An aspartate, the last of three in a row, marked the binding site on the bacterial chemotaxis protein CheW. It sat in an acidic loop, while other parts of the site offered hydrophobic side chains to a nanobody binder. All structures and binding outcomes here were computer predictions, not measurements.

Target sequence: MQLCTFKLGDYFFGVDVEKVQEVIRHQEMTRIPLAKKEIRGLINLRGQIVTAVDLRLLLGLSKFSDSDEPMNIIICDDDGAVSFQVDEIGDVLDVDESSFEYPPETLKGIARELIQGAYKLTDRLLLVLDADKAVEVTA

Starting nanobody: QLQLVESGGGLVQAGGSLRLSCTASGSVLLMGWFRQGPGKEREFVAVINVEEGDTYYVDSVKGRFTISRDNAKNTLYLQMNSLKSEDTAVYYCAAIGKSNLLTFYWGKGTRVTVSS

The predicted pose of the binder on its target:
């Protein structure tokens, strides 16, 4: 299984590379007044309108500031595309499915529902974001 | 899965009026209008919070455009008065639904042409 890896603060994450349309640098966004706080704006990607989501905030971390320039991971679903904004993009890693573990009991709240599990690497834990659940978050 | 159907576009003389409509197929939390003029990027026009009724407009349309909703018909309106040639664009209905809070759904658009 191949994962597109990224950082959110001190955490190391991966998402199924087959769910990723592309990764792009920081883009100018159109603000959407009255939208939910997790929505940072809209990105026009070659005519495709993509909702930019603060993934830190969605997972219960400190939100990005206006001066931050996060990277964008474009996730496709049946209804369109969503950009998850992240601190840094890592390598694509090939993980051994036999080393998969369910999420740690210390992981709480909405983050526990959006994280499929983890792979224990040599020096860190790689958390797996459930792309399908993350794009379908309800109030 | 949320579907949006616009209507009401057309050709109108400067200073005239049009009313756009947009019917949504399911529950919505936020609805609004965007537009894309010739050679321009899609831009925000107006938005309404369905539950609270709050509205917000881009400065260039304040006082001329009014956004409103018929909750029973699940229909969004944009009353456009004192139209200018600069208002010529394809107008898109947009919404956030209840079951997918992170995705804007878009209609196919309705063309408004303001002639001088």
């Amino acid at each position: 299984m191949q994962l597109c890896t990224f950082k959110l603060g001190d955490y190391f994450f991966g998402v199924d590379v087959e769910k990723v349309q592309e990764v792009i640098r920081h883009q100018e966004m159109t603000r959407i007044p009255l939208a939910k706080k997790e929505i940072r704006g809209l990105i026009n990607l070659r005519g495709q309108i993509v909702t930019a989501v603060d993934l830190r905030l969605l997972l219960g971390l400190s939100k990005f500031s206006d001066s931050d320039e996060p990277m964008n991971i474009i996730i496709c679903d049946d209804d369109g595309a969503v950009s998850f904004q992240v601190d840094e993009i890592g390598d694509v890693l090939d993980v051994d499915e036999s080393s998969f573990e369910y999420p740690p009991e210390t992981l709480k709240g909405i983050a526990r529902e959006l994280i499929q599990g983890a792979y224990k690497l040599t020096d860190r834990l790689l958390l797996v974001l459930d792309a399908d659940k993350a794009v379908e978050v309800t109030a | 899965q949320l579907q949006l159907v616009e209507s009401g576009g057309g050709l109108v003389q400067a200073g005239g009026s049009l009313r756009l409509s947009c019917t949504a197929s399911g529950s919505v939390l936020l609805m609004g209008w965007f537009r894309q003029g010739p050679g321009k990027e899609r831009e925000f026009v107006a938005v309404i919070n369905v539950e609270e009724g709050d509205t917000y407009y881009v400065d260039s349309v304040k006082g001329r455009f009014t956004i409103s909703r018929d909750n029973a018909k699940n229909t969004l309106y944009l009353q456009m008065n004192s139209l200018k040639s600069e208002d010529t664009a394809v107008y898109y209905c947009a919404a956030i639904g209840k079951s997918n809070l992170l995705t804007f759904y878009w209609g196919k658009g309705t063309r408004v042409t303001v002639s001088s």

Residues were numbered sequentially along each chain, not by an antibody scheme. Each trial mutated the incumbent, the best design up to that point.

## Trial 1: V47I

Binder V47, just before CDR2, rested against target loop residues P33 and L34. Predicted binding was essentially unaffected by V47I, and the starting design was retained. Isoleucine met the same residues, so its extra methyl group apparently added little. Elsewhere, binder L101 lost its backbone hydrogen bond with target V137 and its contact with A139.

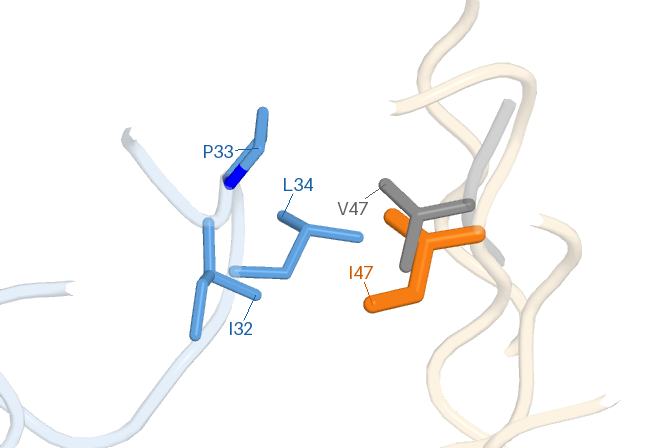
V47I beside target I32, P33 and L34, with the old side chain gray, the new one orange and target residues blue. Each close-up shows one of several predicted models, with close polar atoms joined by dashes; the discussion ignores those that don't recur across predictions.

## Trial 2: S99H

S99H enlarged a CDR3 serine that only grazed target E136, V137 and T138. It was modelled as a roughly affinity-neutral change and was not kept. Histidine made equally faint contact, suggesting a position on the fringe of the interface.

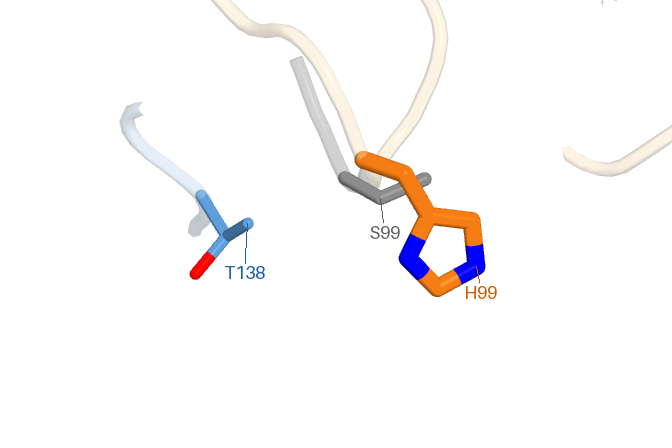
S99H near target T138.

## Trial 3: L101P/F104D

In CDR3, L101 lay against target V137, T138 and A139 and shared a backbone hydrogen bond with V137, while F104 touched target I32 and L42. Against the incumbent, predicted binding of L101P/F104D was judged far worse, and the pair was discarded.

The variant could not be placed reliably on the target. Proline lacks a backbone NH, and aspartate would bring charge to a hydrophobic patch, but the trial did not separate these possible causes.

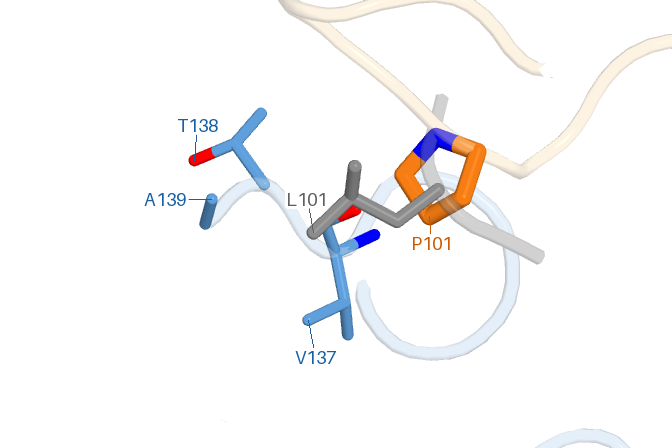
L101P, with the variant overlaid on the earlier design's pose, beside target V137, T138 and A139.

## Trial 4: Y105W

Binder Y105, at the end of CDR3, leaned on target D79 and hydrogen-bonded to it. Following Y105W, computed binding was about unaltered, and tyrosine stayed. Tryptophan kept the packing without the hydrogen bond, which suggested that this bond was dispensable.

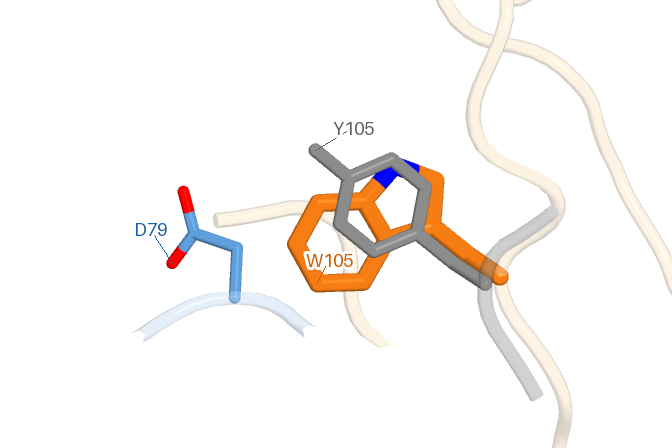
Y105W beside target D79.

## Trial 5: N100R

Binder N100 in CDR3 only brushed target D77, D79, V135, E136 and V137. The predicted effect of N100R on binding was favorable, and the variant became the incumbent. Arginine formed salt bridges with D77 and D79 and packed against D79 and V135. Its length and positive charge probably let it engage carboxylates that the short, neutral asparagine could not.

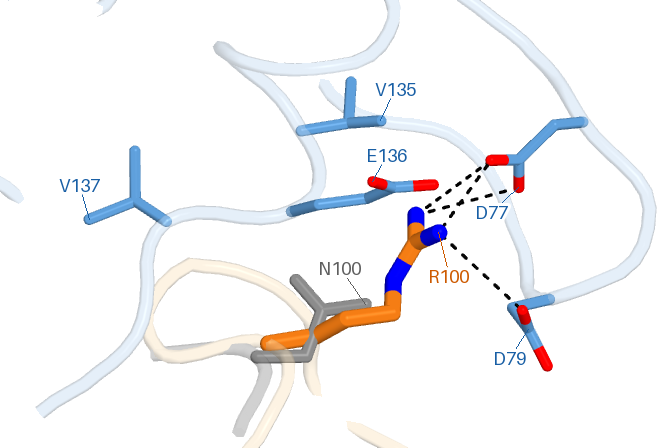
N100R among target D77, D79, V135, E136 and V137.

## Trial 6: R100Y

R100Y put an aromatic ring in place of the arginine paired with target D77 and D79. The variant's modelled affinity was far lower than the incumbent's, so arginine remained. Tyrosine rested on target E136 instead, and losing the salt bridges was the likely cost. Binder Y105 also stopped packing against target D79, while binder D54 gained contact with target L34.

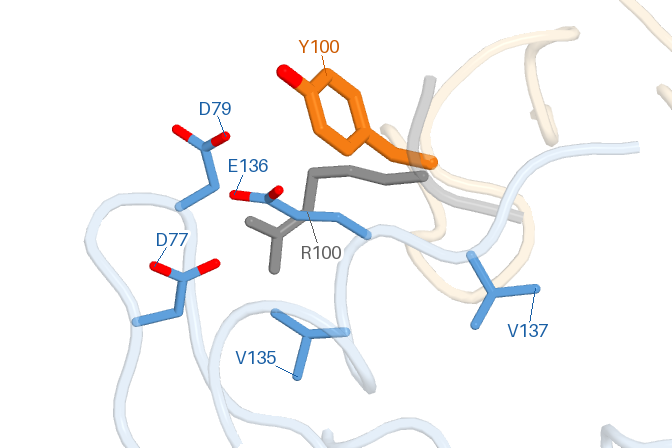
R100Y among target D77, D79, V135, E136 and V137.

## Trial 7: D54G

D54G removed a CDR2 side chain that scarcely reached target L34 in the incumbent. Predicted binding was little affected, and the mutation was dropped. Glycine stayed just as loosely associated with L34, so the aspartate seemed neither to help nor to hinder.

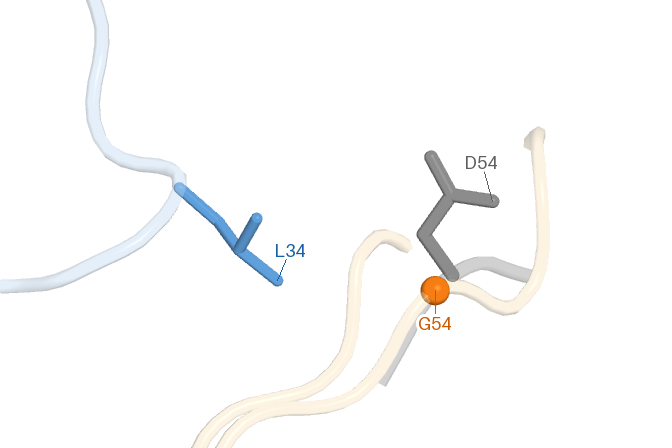
D54G near target L34.

## Trial 8: F104V

In the incumbent, binder F104 contacted target I32 and hydrogen-bonded through its backbone to strand residue T51. F104V was computed to be an affinity-enhancing change and was carried forward. Valine only skimmed target I32, L42 and T51, so the contacts did not explain the gain. A smaller hydrophobic side chain may have let CDR3 settle more easily.

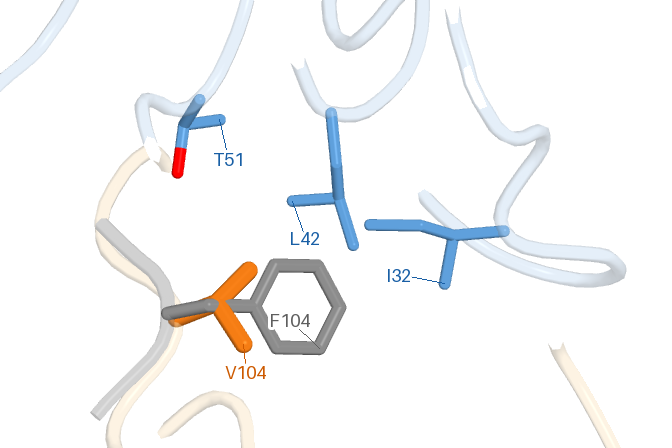
F104V beside target I32, L42 and T51.

## Trial 9: R100L

Binder R100 now held its salt bridges to target D77 and D79, packed against D79 and V135, and hydrogen-bonded to the V135 backbone. Predicted binding of R100L was judged far worse, and the incumbent stood.

Like tyrosine, leucine traded these interactions for contact with target E136. Binder R42 gained contact with target I49, and binder L101 lost contact with target K36. Taken together, the variants at position 100 suggested that bulk could not substitute for a long, positively charged side chain.

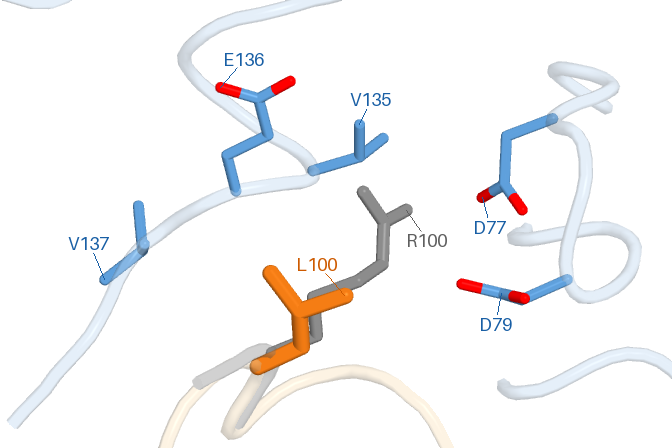
R100L among target D77, D79, V135, E136 and V137.

## Trial 10: L101P/T103F

Binder L101 touched target K36, T138 and A139 and shared a backbone hydrogen bond with V137, whereas binder T103 hardly reached target D79 and V135. Following L101P/T103F, predicted binding was enhanced, and both mutations entered the incumbent.

F103 nestled against target D77, D79, G80, A81, V82 and V135, while P101 retained only T138. Binder L102 gained a backbone hydrogen bond to target T51 and contact with V135, binder V104 reached target L42, and R100 ceased packing against V135. Filling an underused, partly hydrophobic pocket with a ring was a plausible reason, although neither mutation was tested alone. Proline's acceptance here cast suspicion on F104D in trial 3, albeit in a different background.

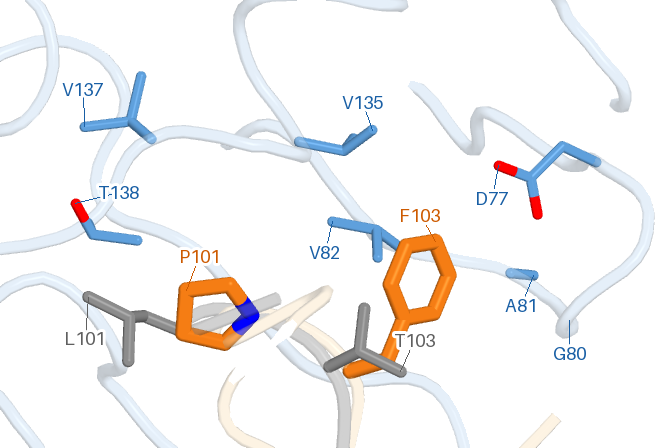
L101P/T103F with target D77, G80, A81, V82, V135, V137 and T138.

## Trial 11: V28I

Binder V28, in CDR1, had no consistent contact with the target. The computed effect of V28I on binding was effectively null, and valine was retained. Isoleucine found no steady partner either, presumably because the position lay too far from CheW.

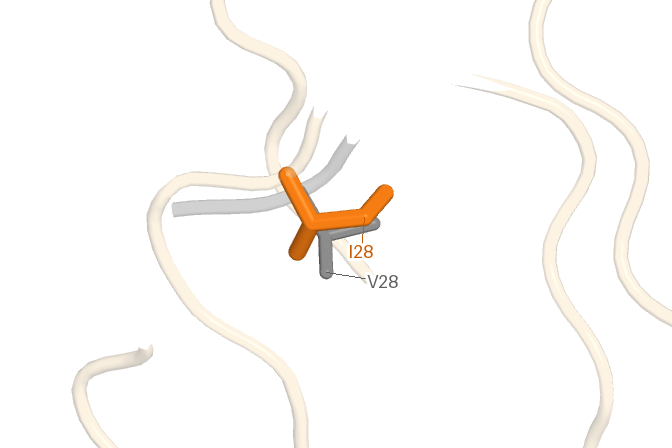
V28I, with no target residue near enough to be drawn.

## Trial 12: L102A

L102A shortened a CDR3 residue that pressed against target V53, L58 and V135 and hydrogen-bonded through its backbone to T51. The variant's predicted affinity was higher, and it replaced the incumbent.

Alanine gave up V53 and L58, kept the T51 bond and V135 contact, and added a backbone-to-backbone hydrogen bond with V135. Binder P101 also gained contact with target E136. Trimming the side chain probably let the loop's main chain approach these helical target residues.

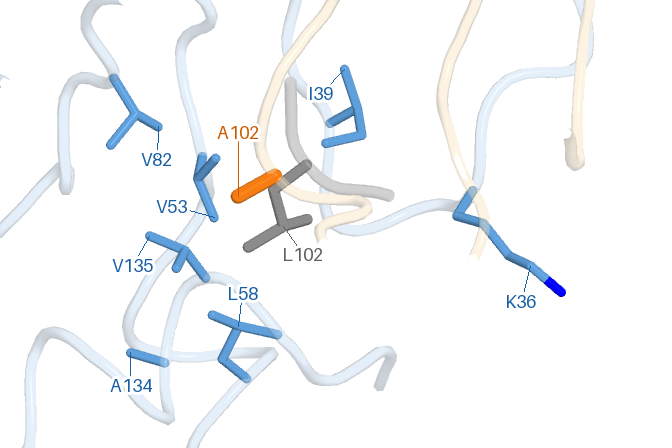
L102A with target K36, I39, V53, L58, V82, A134 and V135.

## Trial 13: Y56F/V104Y

Binder Y56, just after CDR2, lay on target P33 and L34. Binder V104 touched target L42 and T51, with a backbone hydrogen bond to the latter. Y56F/V104Y was modelled as an affinity-reducing change and was set aside.

F56 kept the same partners, while Y104 packed against I32 and L42 and preserved its T51 bond. Hydrogen bonds from binder E41 to target N44 and from binder A102 to T51 disappeared. Renewed bulk at 104 was the likelier cause, in keeping with trial 8, but Y56F could not be excluded.

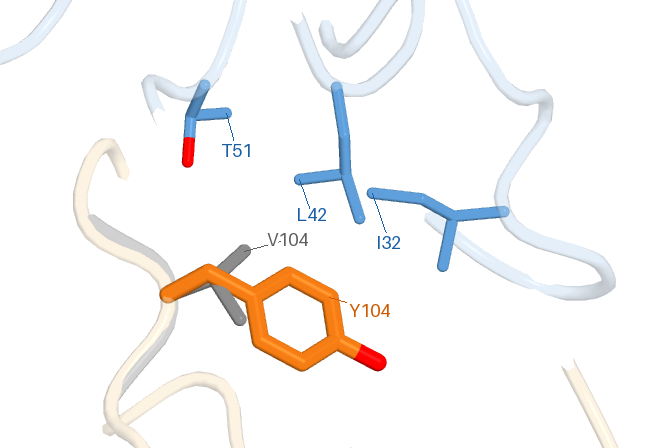
V104Y beside target I32, L42 and T51.

## Trial 14: S99N/F103R

Binder S99 grazed target E136, and F103 occupied the pocket lined by target D77, D79 through V82, and V135. Computed binding of S99N/F103R was judged far worse than that of the incumbent, which was kept.

N99 remained peripheral. R103 formed a salt bridge with D77, touched D79 and hydrogen-bonded to the G80 backbone, but no longer packed against A81, V82 or V135. Hydrogen bonds from binder Q1 to target D79 and from binder A102 to target T51 were also lost. Although F103R was not isolated, its polar contacts seemed a poor exchange for the ring's hydrophobic fit.

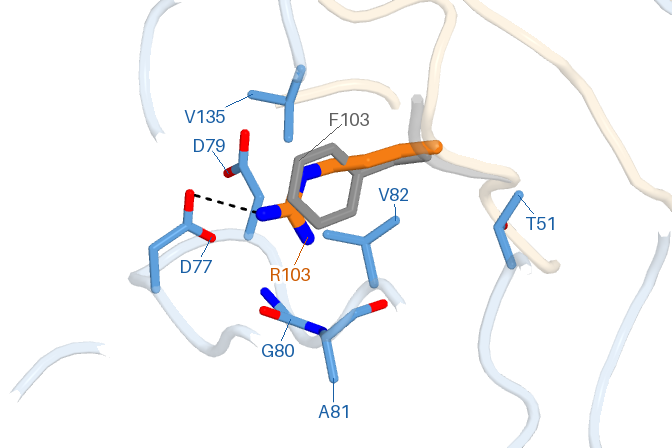
F103R with target T51, D77, D79, G80, A81, V82 and V135.

## Trial 15: S99T/P101T

Binder S99 lightly touched target E136, while P101 rested on E136 and T138. Following S99T/P101T, predicted binding was reduced, and neither mutation was adopted.

T99 stayed marginal. T101 lost proline's packing but hydrogen-bonded to the backbones of target V135 and V137, and binder R100 gained a backbone hydrogen bond to target E136. These additions did not account for the decline. Proline's packing or rigidity may have mattered more, though S99T could have contributed.

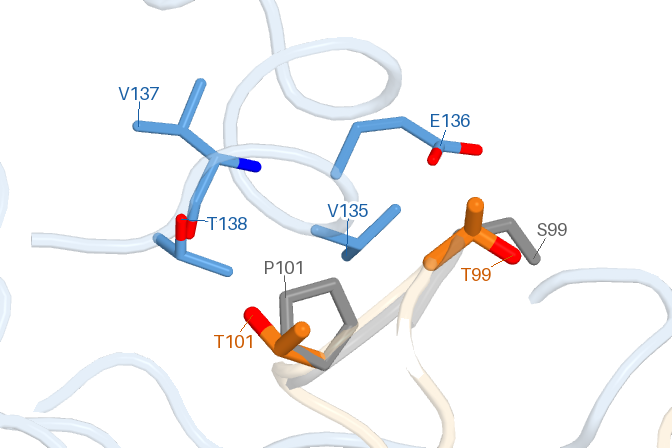
S99T/P101T beside target V135, E136, V137 and T138.

## The resulting design

The best design carried N100R/L101P/L102A/T103F/F104V, all in CDR3. Its interface was confidently modelled, and its predicted binding was far better than that of the start.

Final nanobody: QLQLVESGGGLVQAGGSLRLSCTASGSVLLMGWFRQGPGKEREFVAVINVEEGDTYYVDSVKGRFTISRDNAKNTLYLQMNSLKSEDTAVYYCAAIGKSRPAFVYWGKGTRVTVSS

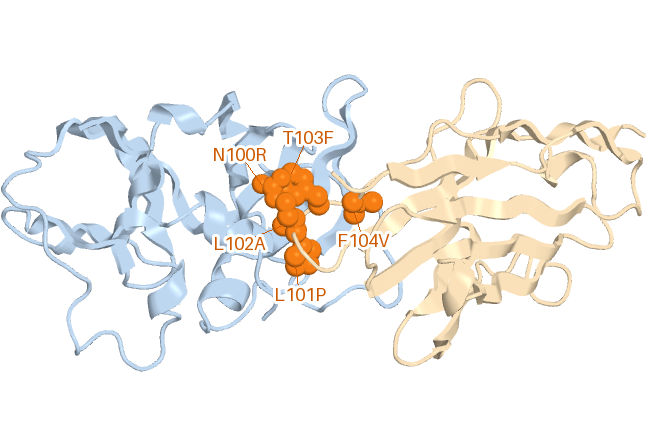
The whole final complex, with the target pale blue, the binder pale orange and side chains that differ from the start as orange spheres.

## What CheW favored in a binder

The predictions favored a CDR3 with arginine at 100 to pair with target D77 and D79, and phenylalanine at 103 against target G80, A81, V82 and V135. Around that ring they preferred compact residues, alanine at 102 and valine at 104, whose backbones bonded to target T51 and, for 102, to V135. Proline suited 101 in this setting, though the evidence for both 101 and 103 came from paired mutations.

Hydrophobic contacts supported the loop: binder L30, F44, V47 and Y56 covered the target's P33 to A35 stretch, F34 met target L42, and W106 met L42 and I49. Binder Q1 and Y105 hydrogen-bonded to target D79, and binder E41 to target N44. The single mutations tried at 28, 47, 54, 99 and 105 made little predicted difference.

The predictions argued against uncharged replacements at 100 and, less directly, against arginine at 103, threonine at 101, and aspartate or a large aromatic at 104. They favored positive charge where it could reach the aspartates without displacing hydrophobic packing, and side chains small enough to let the CDR3 backbone meet the target.